# Side-chain replacements in a minibinder against KaiB

A proline, its nonpolar ring set at the start of a helix, marks the site on KaiB from Rhodospirillaceae that this 93-residue minibinder is modelled to cover. Around it lie loops and a few charged side chains. Every structure and change in binding described here comes from computer prediction, and none has been measured in an experiment.

Target sequence: MGPTVHLTLYICGETLRSRNALRAIDRIRHAYGPHCAIKVVDVIDSPAEAEEQRILATPTLVRDLPPPRRRVVGDLIDVDQVCRILDLPLPPSCLENADITP

Starting binder: MSFKERVLKKFVEYVKKNNGDIDVDEFIEILKKEFKEEMSEEEFEELRKFLNSALKQAKKIVKKLYGESSINEYKKEMAFNVWLYLKKYLEKR

Predicted complex (target, then binder):
């Protein structure tokens, strides 16, 4: 049984905005544990992939799975808001108490 | 691999090797050595002018958004924007 949530963070270089976004996804990884896989793509390393996915600004965090794809743009400081925008399920520690659906 | 894809690949390789720095004249000379059968001297000069303009625009945007002192920190963002402009340029040909 693999992770049920697949995210991709698109960053561009080692900027303050990139570092803030990386810290944000670290918090998401911590909250979801093995249920969430997060890939980090620096767009200058893979510009064709970034263009194909219509990444017009960085940082951008994309939910690849479950469908449909959703995204949020910015430095991702408000992690609770990020999770709501991406319609992520409650993390495992919260699932025992309630379900939240969009 | 198409000519356009080969040029774009070369740009990415160049930017990565130079840690985000772009010397347009140097890049054009690299392209001339590898692609002289596919572009005329006049086309290389047009590309040189285009890339200089694209880099100036990318730099202006970063300077406006983040300040002059941030140009070095955001050079890879400038390079990505130049890549996008270059791709559109090559598609028009």
């Amino acid at each position: 049984m693999g992770p049920t949530v697949h995210l991709t963070l698109y960053i561009c270089g080692e900027t303050l905005r990139s570092r803030n976004a990386l810290r944000a996804i670290d918090r998401i990884r911590h909250a979801y544990g093995p249920h969430c896989a997060i890939k980090v793509v620096d767009v200058i390393d893979s510009p064709a992939e970034a263009e194909e996915q219509r990444i017009l600004a960085t940082p951008t965090l994309v939910r690849d799975l479950p469908p449909p794809r959703r995204r949020v743009v910015g430095d991702l400081i408000d992690v609770d808001q990020v999770c709501r925008i991406l319609d992520l399920p409650l993390p495992p520690s919260c699932l025992e108490n309630a379900d939240i659906t969009p | 691999m198409s000519f356009k894809e080969r040029v774009l690949k070369k740009f990415v390789e160049y930017v990565k090797k130079n840690n985000g720095d772009i010397d347009v004249d140097e890049f054009i000379e690299i392209l001339k050595k590898e692609f002289k059968e596919e572009m005329s001297e006049e086309e290389f000069e047009e590309l040189r002018k285009f890339l200089n303009s694209a880099l100036k625009q990318a730099k202006k945007i970063v300077k406006k958004l983040y300040g002059e002192s941030s140009i070095n920190e955001y050079k890879k963002e400038m390079a990505f924007n130049v890549w996008l402009y270059l791709k559109k340029y090559l598609e028009k040909r």

In the starting model, the binder's fourth helix supplies most of the interface, with help from the first and third. Each round alters the working design, meaning the best one so far, and is compared with it. Replaced residues always belong to the binder.

## 1. Position 42

Lysine in place of Glu42 is expected to leave affinity about the same. Neither side chain makes lasting contact with KaiB from this spot on the third helix, which probably explains why reversing the charge matters so little. The starting binder remains the working design.

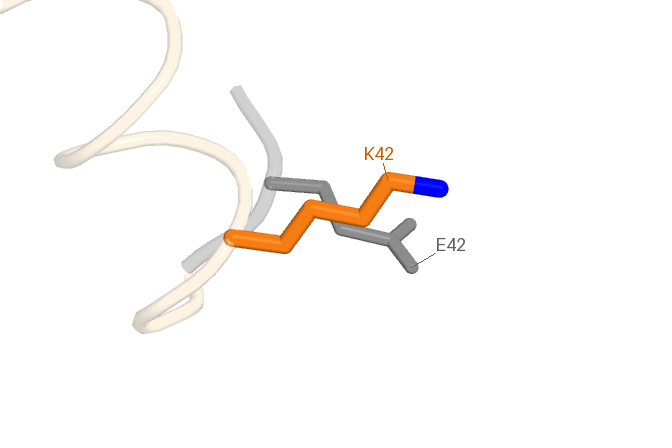
Lysine (orange) in place of Glu42 (gray), with no target residue near enough to appear in the blue used for KaiB in the close-ups. Only one of the repeated predictions is pictured each time, with dashes for its possible hydrogen bonds; a bond that most other predictions lack is treated as absent in the text.

## 2. Positions 73 and 74

Tyrosine in place of Glu73, with threonine in place of Tyr74, brings no appreciable change in predicted affinity. Both sit on the fourth helix against the target's Thr15. Tyr73 keeps that contact but loses the glutamate's salt bridge to KaiB's Arg19 and hydrogen bond to its Leu16 backbone, while Thr74 finds no steady partner.

Elsewhere some packing is lost, but binder Lys16 pairs with target Asp45, and binder Tyr66 and Glu77 hydrogen-bond to target Thr58. Gains and losses may cancel, and the pair is not kept.

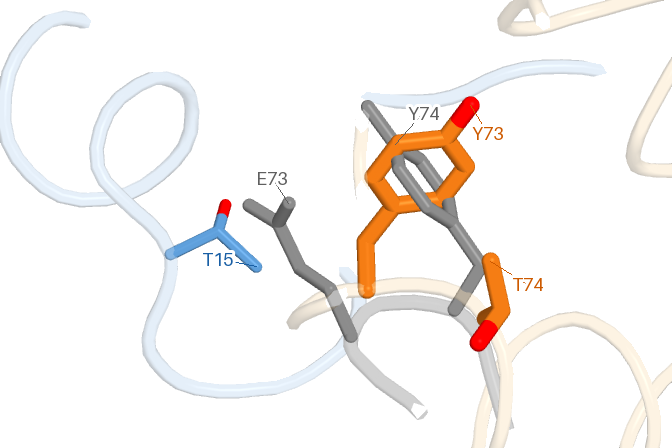
Tyrosine in place of Glu73 and threonine in place of Tyr74 near target Thr15, with the old binder laid onto the new pose.

## 3. Position 79

Tyrosine in place of Ala79 is expected to reduce affinity sharply. The alanine, on the fourth helix, rests against the target's Ile44, and the variant cannot be placed reliably on KaiB. A gap suited to a methyl group may have no room for a ring, so alanine stays.

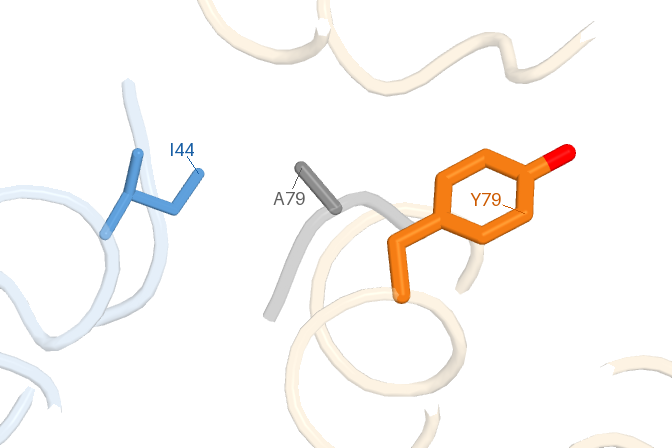
Tyrosine in place of Ala79, beside target Ile44.

## 4. Positions 12 and 84

Predicted affinity falls with isoleucine in place of Val12 and phenylalanine in place of Leu84. The valine, on the first helix, touches KaiB's Pro47, and the leucine, on the fourth, lies against its Glu51. Both replacements add bulk and could cause crowding, but the resulting complex is too uncertain to implicate either. Neither is retained.

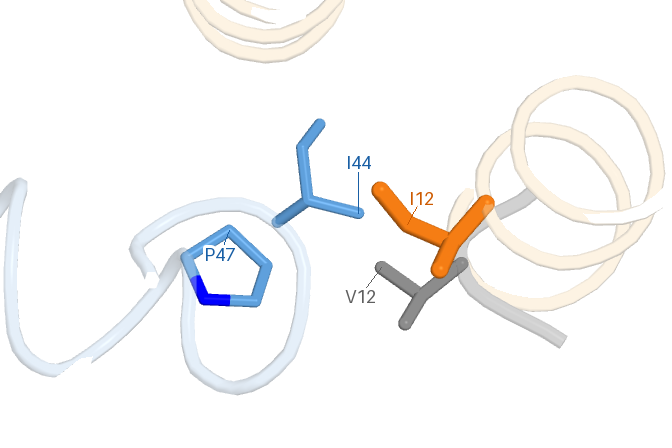
Isoleucine in place of Val12, near target Ile44 and Pro47.

## 5. Position 84

Glycine in place of Leu84 is also expected to reduce affinity, and yields no dependable binding geometry. It removes the side chain that lay along the target's Glu51, and glycine tends to loosen helices. Either effect could account for the loss, and leucine remains.

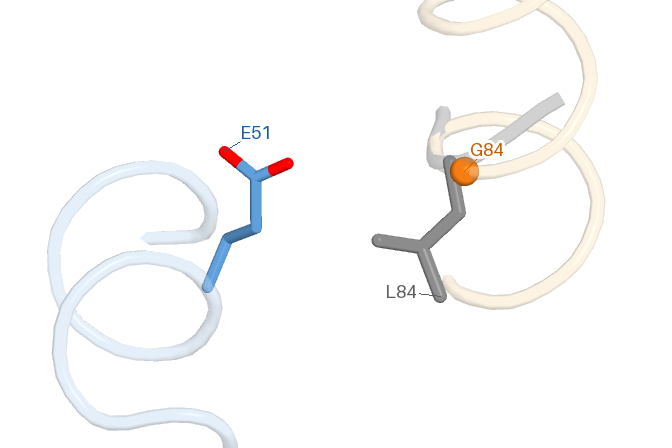
Glycine in place of Leu84, next to target Glu51.

## 6. Positions 16 and 73

A large drop in affinity is predicted for arginine in place of Lys16 combined with leucine in place of Glu73. On the first helix, arginine preserves the positive charge beside the target's Asp45. Leucine cannot reproduce the glutamate's polar bonds to KaiB's Leu16 and Arg19, although round 2 gave those up without an overall penalty. With no trustworthy model of the complex, the cause is unresolved, and the pair is discarded.

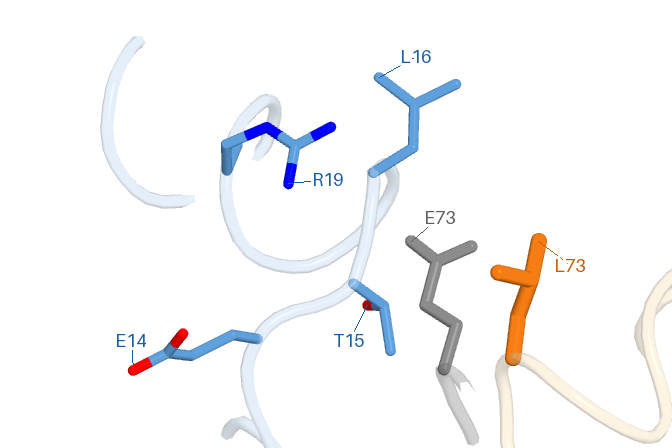
Leucine in place of Glu73, among target Glu14, Thr15, Leu16 and Arg19.

## 7. Position 79

Glutamate in place of Ala79 is expected to reduce affinity greatly. The binder's position becomes uncertain, and a charge is a poor match for the target's nonpolar Ile44. Since tyrosine also fares badly here, the simplest inference is that this spot needs a small side chain. Alanine is kept.

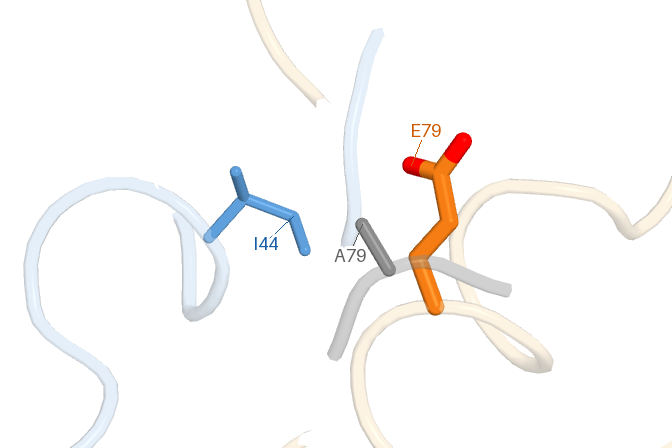
Glutamate in place of Ala79, beside target Ile44.

## 8. Position 87

With isoleucine in place of Lys87, predicted affinity drops steeply. This fourth-helix lysine both lies against the target's Glu51 and forms a salt bridge with it. Isoleucine is shorter and uncharged, and losing the charge pair plausibly explains why no clear binding mode emerges. The lysine stays.

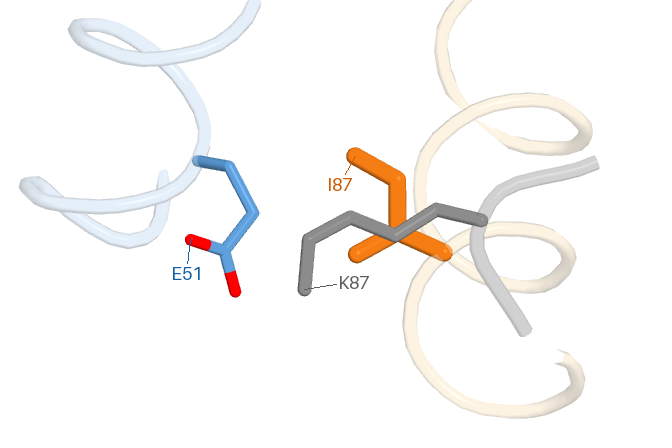
Isoleucine in place of Lys87, near target Glu51.

## 9. Positions 80 and 87

Leucine in place of Phe80 and tyrosine in place of Lys87 are together expected to reduce affinity severely. The phenylalanine, on the fourth helix, covers KaiB's Val43, Pro47 and Ala50, a nonpolar patch that leucine may fill less well. Tyrosine again removes the charge facing the target's Glu51, which might suffice to cause the loss. The variant has no reliable placement and is dropped.

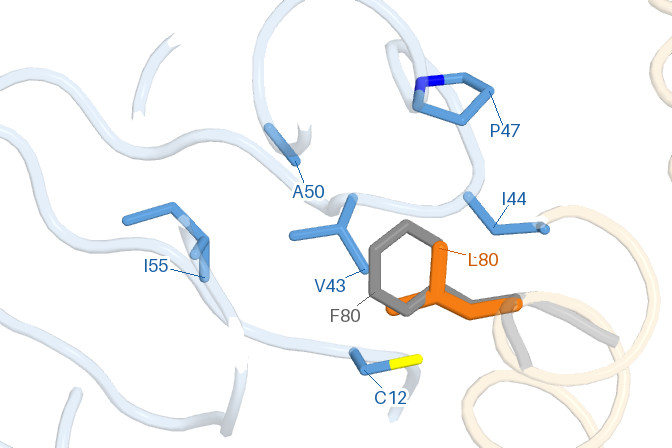
Leucine in place of Phe80 near target Val43, Pro47 and Ala50, with the variant laid onto the earlier design's pose.

## 10. Positions 74 and 80

Asparagine in place of Tyr74, with tyrosine in place of Phe80, is expected to enhance affinity greatly. Tyr80 preserves the ring's contacts with KaiB's Val43, Pro47 and Ala50, and now also touches its Ile55 and hydrogen-bonds to that residue's backbone. The added hydroxyl thus finds a polar partner at the edge of a nonpolar patch. Asn74 exchanges packing on the target's Thr15 for a hydrogen bond to its Arg17.

Binder Lys16 gains a salt bridge to target Asp45, binder Leu65 meets target Ala57, and binder Tyr66 bonds to the target's Thr58 backbone. Meanwhile, the binder's Glu73 and Lys76 loosen their hold on the stretch from KaiB's Gly13 to Leu16. The benefit cannot be divided between the two replacements, and both enter the working design.

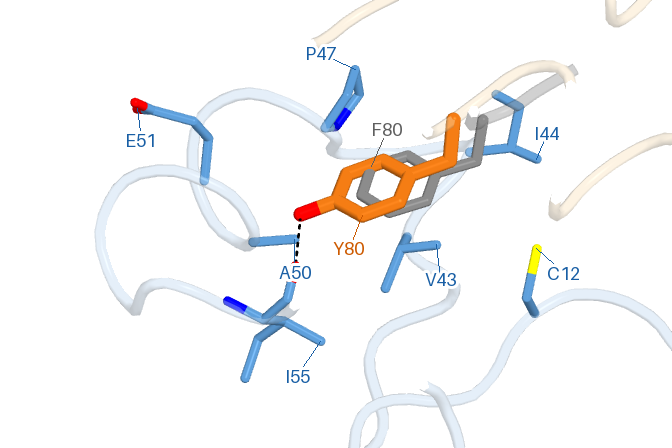
Tyrosine in place of Phe80, surrounded by target residues including Val43, Pro47, Ala50 and Ile55.

## 11. Position 80

Lysine in place of Tyr80 is expected to reduce affinity drastically. It removes the ring and hydroxyl that engage KaiB's Pro47 patch and Ile55 backbone, and the model no longer settles on a placement. A flexible, charged chain probably suits this largely nonpolar surface poorly. Tyrosine is retained.

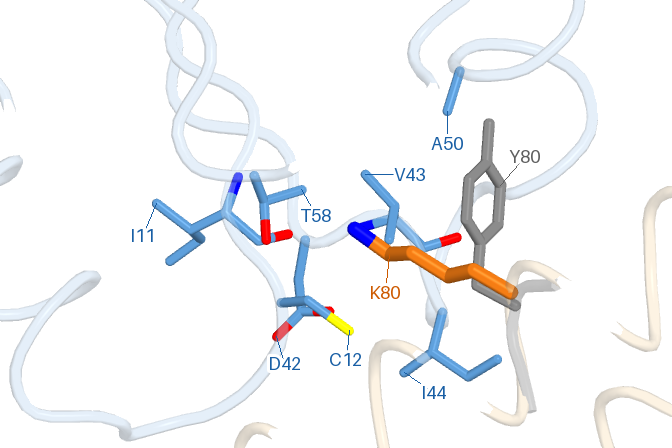
Lysine in place of Tyr80 near target Val43, Ile44 and Ala50, with the variant laid onto the earlier design's pose.

## 12. Positions 73 and 84

Combining arginine in place of Glu73 with tryptophan in place of Leu84 gives much weaker predicted binding. Glu73 now only grazes the target's Thr15, but arginine could bring a positive charge near KaiB's Arg19. Tryptophan may crowd the target's Glu51, where leucine fits. The complex is too poorly defined to separate these possibilities, and both are left behind.

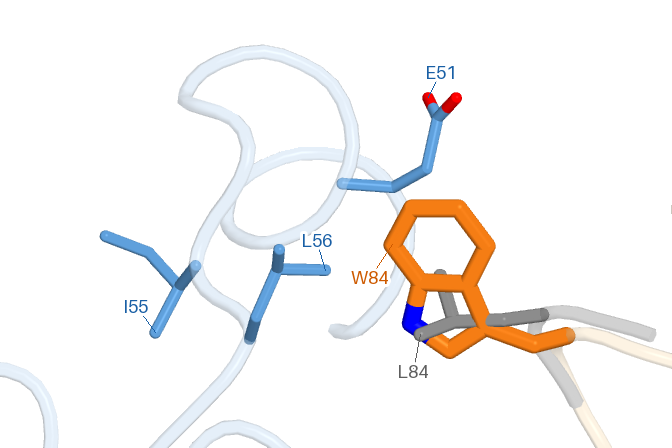
Tryptophan in place of Leu84, near target Glu51, Ile55 and Leu56.

## 13. Position 80

Glutamine in place of Tyr80 is expected to reduce affinity by a wide margin. It can donate a hydrogen bond, yet lacks a broad face to lay over KaiB's Val43, Pro47 and Ala50, and no convincing complex results. Together with the lysine result, this suggests that the ring matters, and Tyr80 stays.

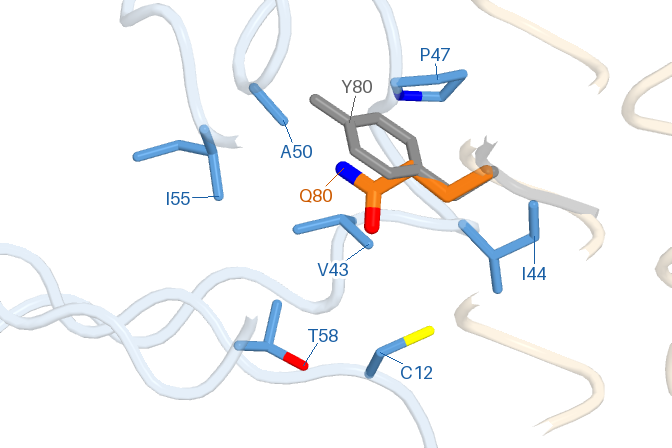
Glutamine in place of Tyr80 near target Val43, Pro47, Ala50 and Ile55, with the variant laid onto the earlier design's pose.

## 14. Position 16

Arginine in place of Lys16 leaves expected affinity essentially unchanged. Either side chain forms the salt bridge with the target's Asp45, though in this variant binder Glu77 loses its bond to the target's Thr58 backbone. That tolerance casts suspicion on Leu73 in round 6, albeit in a different background. The working design keeps lysine.

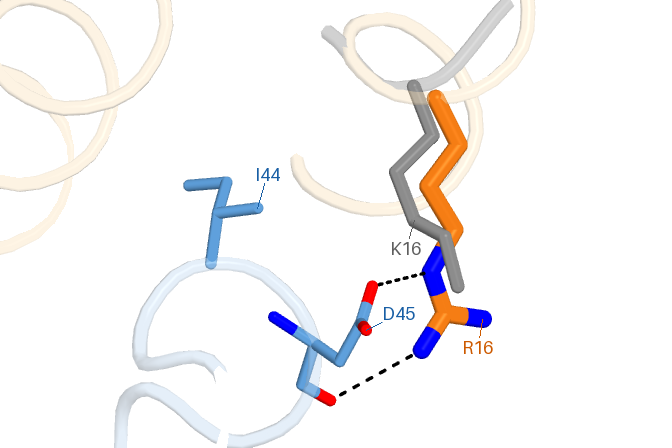
Arginine in place of Lys16, beside target Ile44 and Asp45.

## 15. Positions 77 and 83

Glutamine in place of Glu77, with methionine in place of Trp83, is expected to reduce affinity substantially. Both lie on the fourth helix. Glu77 touches KaiB's Cys12 and hydrogen-bonds to the backbone and side chain of its Thr58, while Trp83 spreads over the target's Pro47, Ala48 and Glu51. Losing the charge, the broad ring or both could explain why the binder's placement becomes doubtful. The pair is set aside.

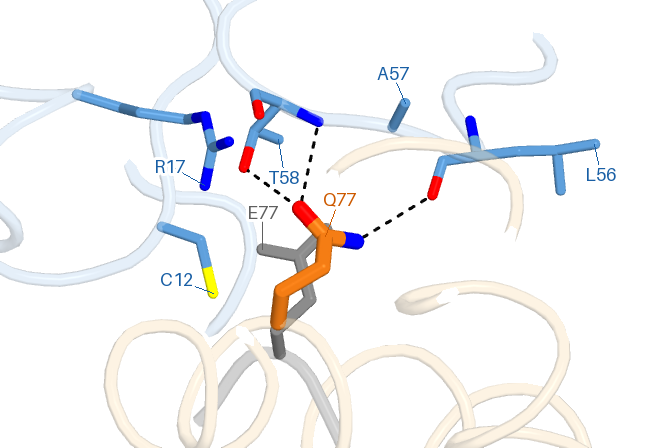
Glutamine in place of Glu77, near target Cys12, Arg17 and Thr58.

## 16. Position 65

Histidine in place of Leu65 lowers predicted affinity. From the third helix, leucine rests on the target's Ala57, whereas histidine only brushes that residue and the neighbouring Leu56. The more polar ring seems a poorer partner for these nonpolar side chains, so leucine stays.

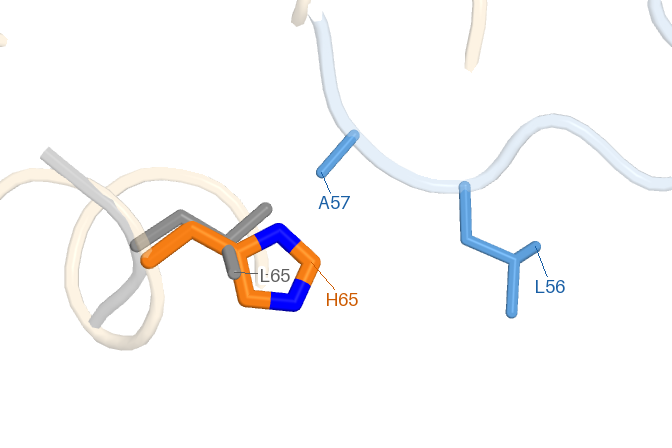
Histidine in place of Leu65, next to target Leu56 and Ala57.

## 17. Positions 76 and 77

Little change in affinity is expected from glutamate in place of Lys76 and phenylalanine in place of Glu77. On the fourth helix, Glu76 keeps the lysine's contact with KaiB's Ile44 and adds one with its Gly13. Phe77 gives up the hydrogen bonds to the target's Thr58 but lies against its Cys12, Leu56, Ala57 and Thr58. Binder Leu65 and Tyr80 lose their packing on target Ala57 and Ile55, respectively. The new packing may offset these losses, and the working design is unchanged.

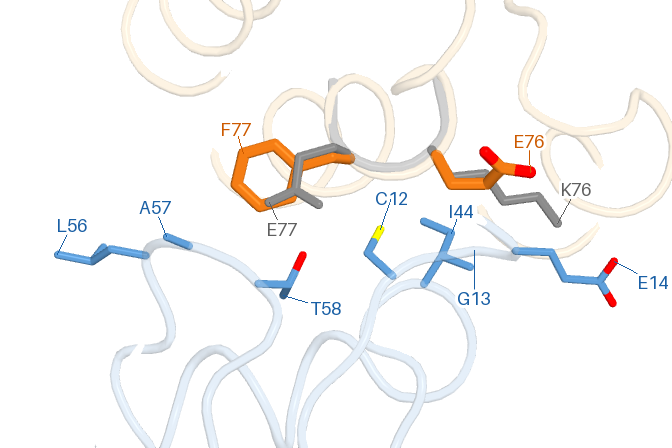
Glutamate in place of Lys76 and phenylalanine in place of Glu77, near target Cys12, Gly13, Ile44 and Leu56 through Thr58.

## 18. Position 81

Tyrosine in place of Asn81 is expected to enhance affinity. The asparagine, on the fourth helix, has no steady partner on KaiB. The longer tyrosine reaches the target's Leu56, packing against it and hydrogen-bonding to its backbone. This apparently outweighs the packing lost between binder Leu65 and target Ala57, and between binder Tyr80 and target Ile55. Tyr81 joins the working design.

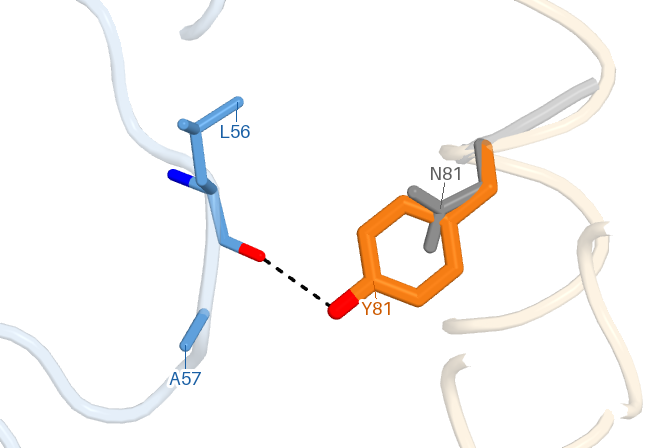
Tyrosine in place of Asn81, beside target Leu56 and Ala57.

## 19. Position 65

With phenylalanine in place of Leu65, predicted affinity holds about level. Leucine now only skims KaiB's Leu56 and Ala57, whereas phenylalanine sits against both, and binder Tyr80 regains its packing on target Ile55. The contacts do not explain why this brings no gain. Leucine is kept.

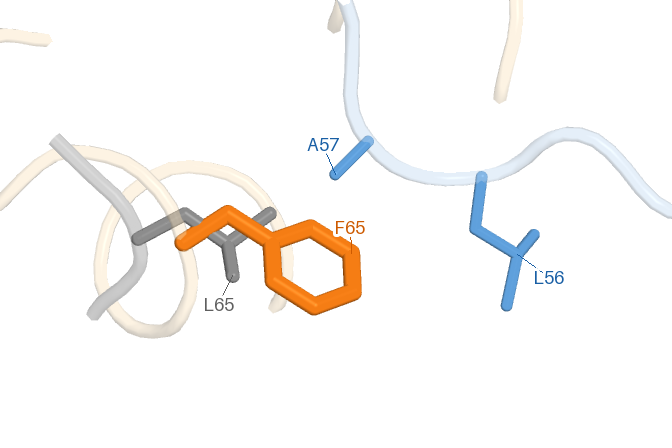
Phenylalanine in place of Leu65, against target Leu56 and Ala57.

## What this KaiB site asks of a binder

The best design carries asparagine in place of Tyr74, tyrosine in place of Phe80 and tyrosine in place of Asn81. It is expected to bind much more strongly than the starting binder, and its interface is modelled with confidence.

Final binder: MSFKERVLKKFVEYVKKNNGDIDVDEFIEILKKEFKEEMSEEEFEELRKFLNSALKQAKKIVKKLYGESSINENKKEMAYYVWLYLKKYLEKR

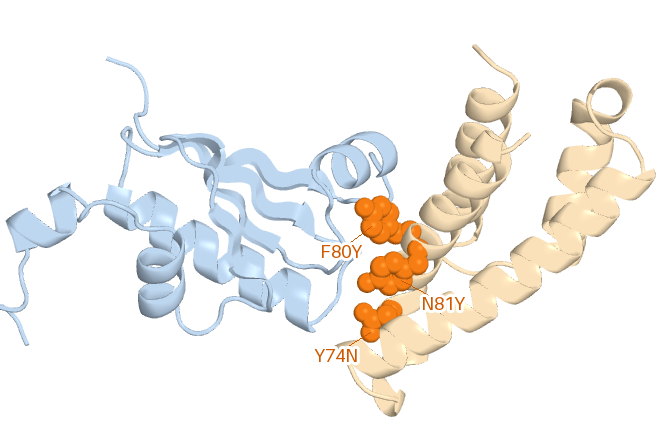
The whole final complex, with KaiB in pale blue, the binder in pale orange and the side chains that differ from the start as orange spheres.

The predictions favor aromatic side chains over the target's Pro47 patch and the loop that follows it. Tyrosines at binder positions 80 and 81 combine packing with hydrogen bonds to the backbone of KaiB's Ile55 and Leu56. The binder's Val12 and Trp83 also cover the proline, though neither is tested alone. Small Ala79, medium-sized Leu84 and a nonpolar residue at 65 are the other preferred packing choices.

Around this core, the models favor positive charges at binder positions 87 and 16, facing the target's Glu51 and Asp45. In the final model, binder Asn74 and Glu77 engage target Arg17, and binder Glu77 and Tyr66 bond to target Thr58. Position 77 has some latitude, since phenylalanine is tolerated there alongside Glu76.

The predictions argue against enlarging position 79, removing the ring at 80, neutralizing 87, or putting glycine at 84 or histidine at 65. Bulky rings at 84 are also suspect, although they appear only alongside other replacements.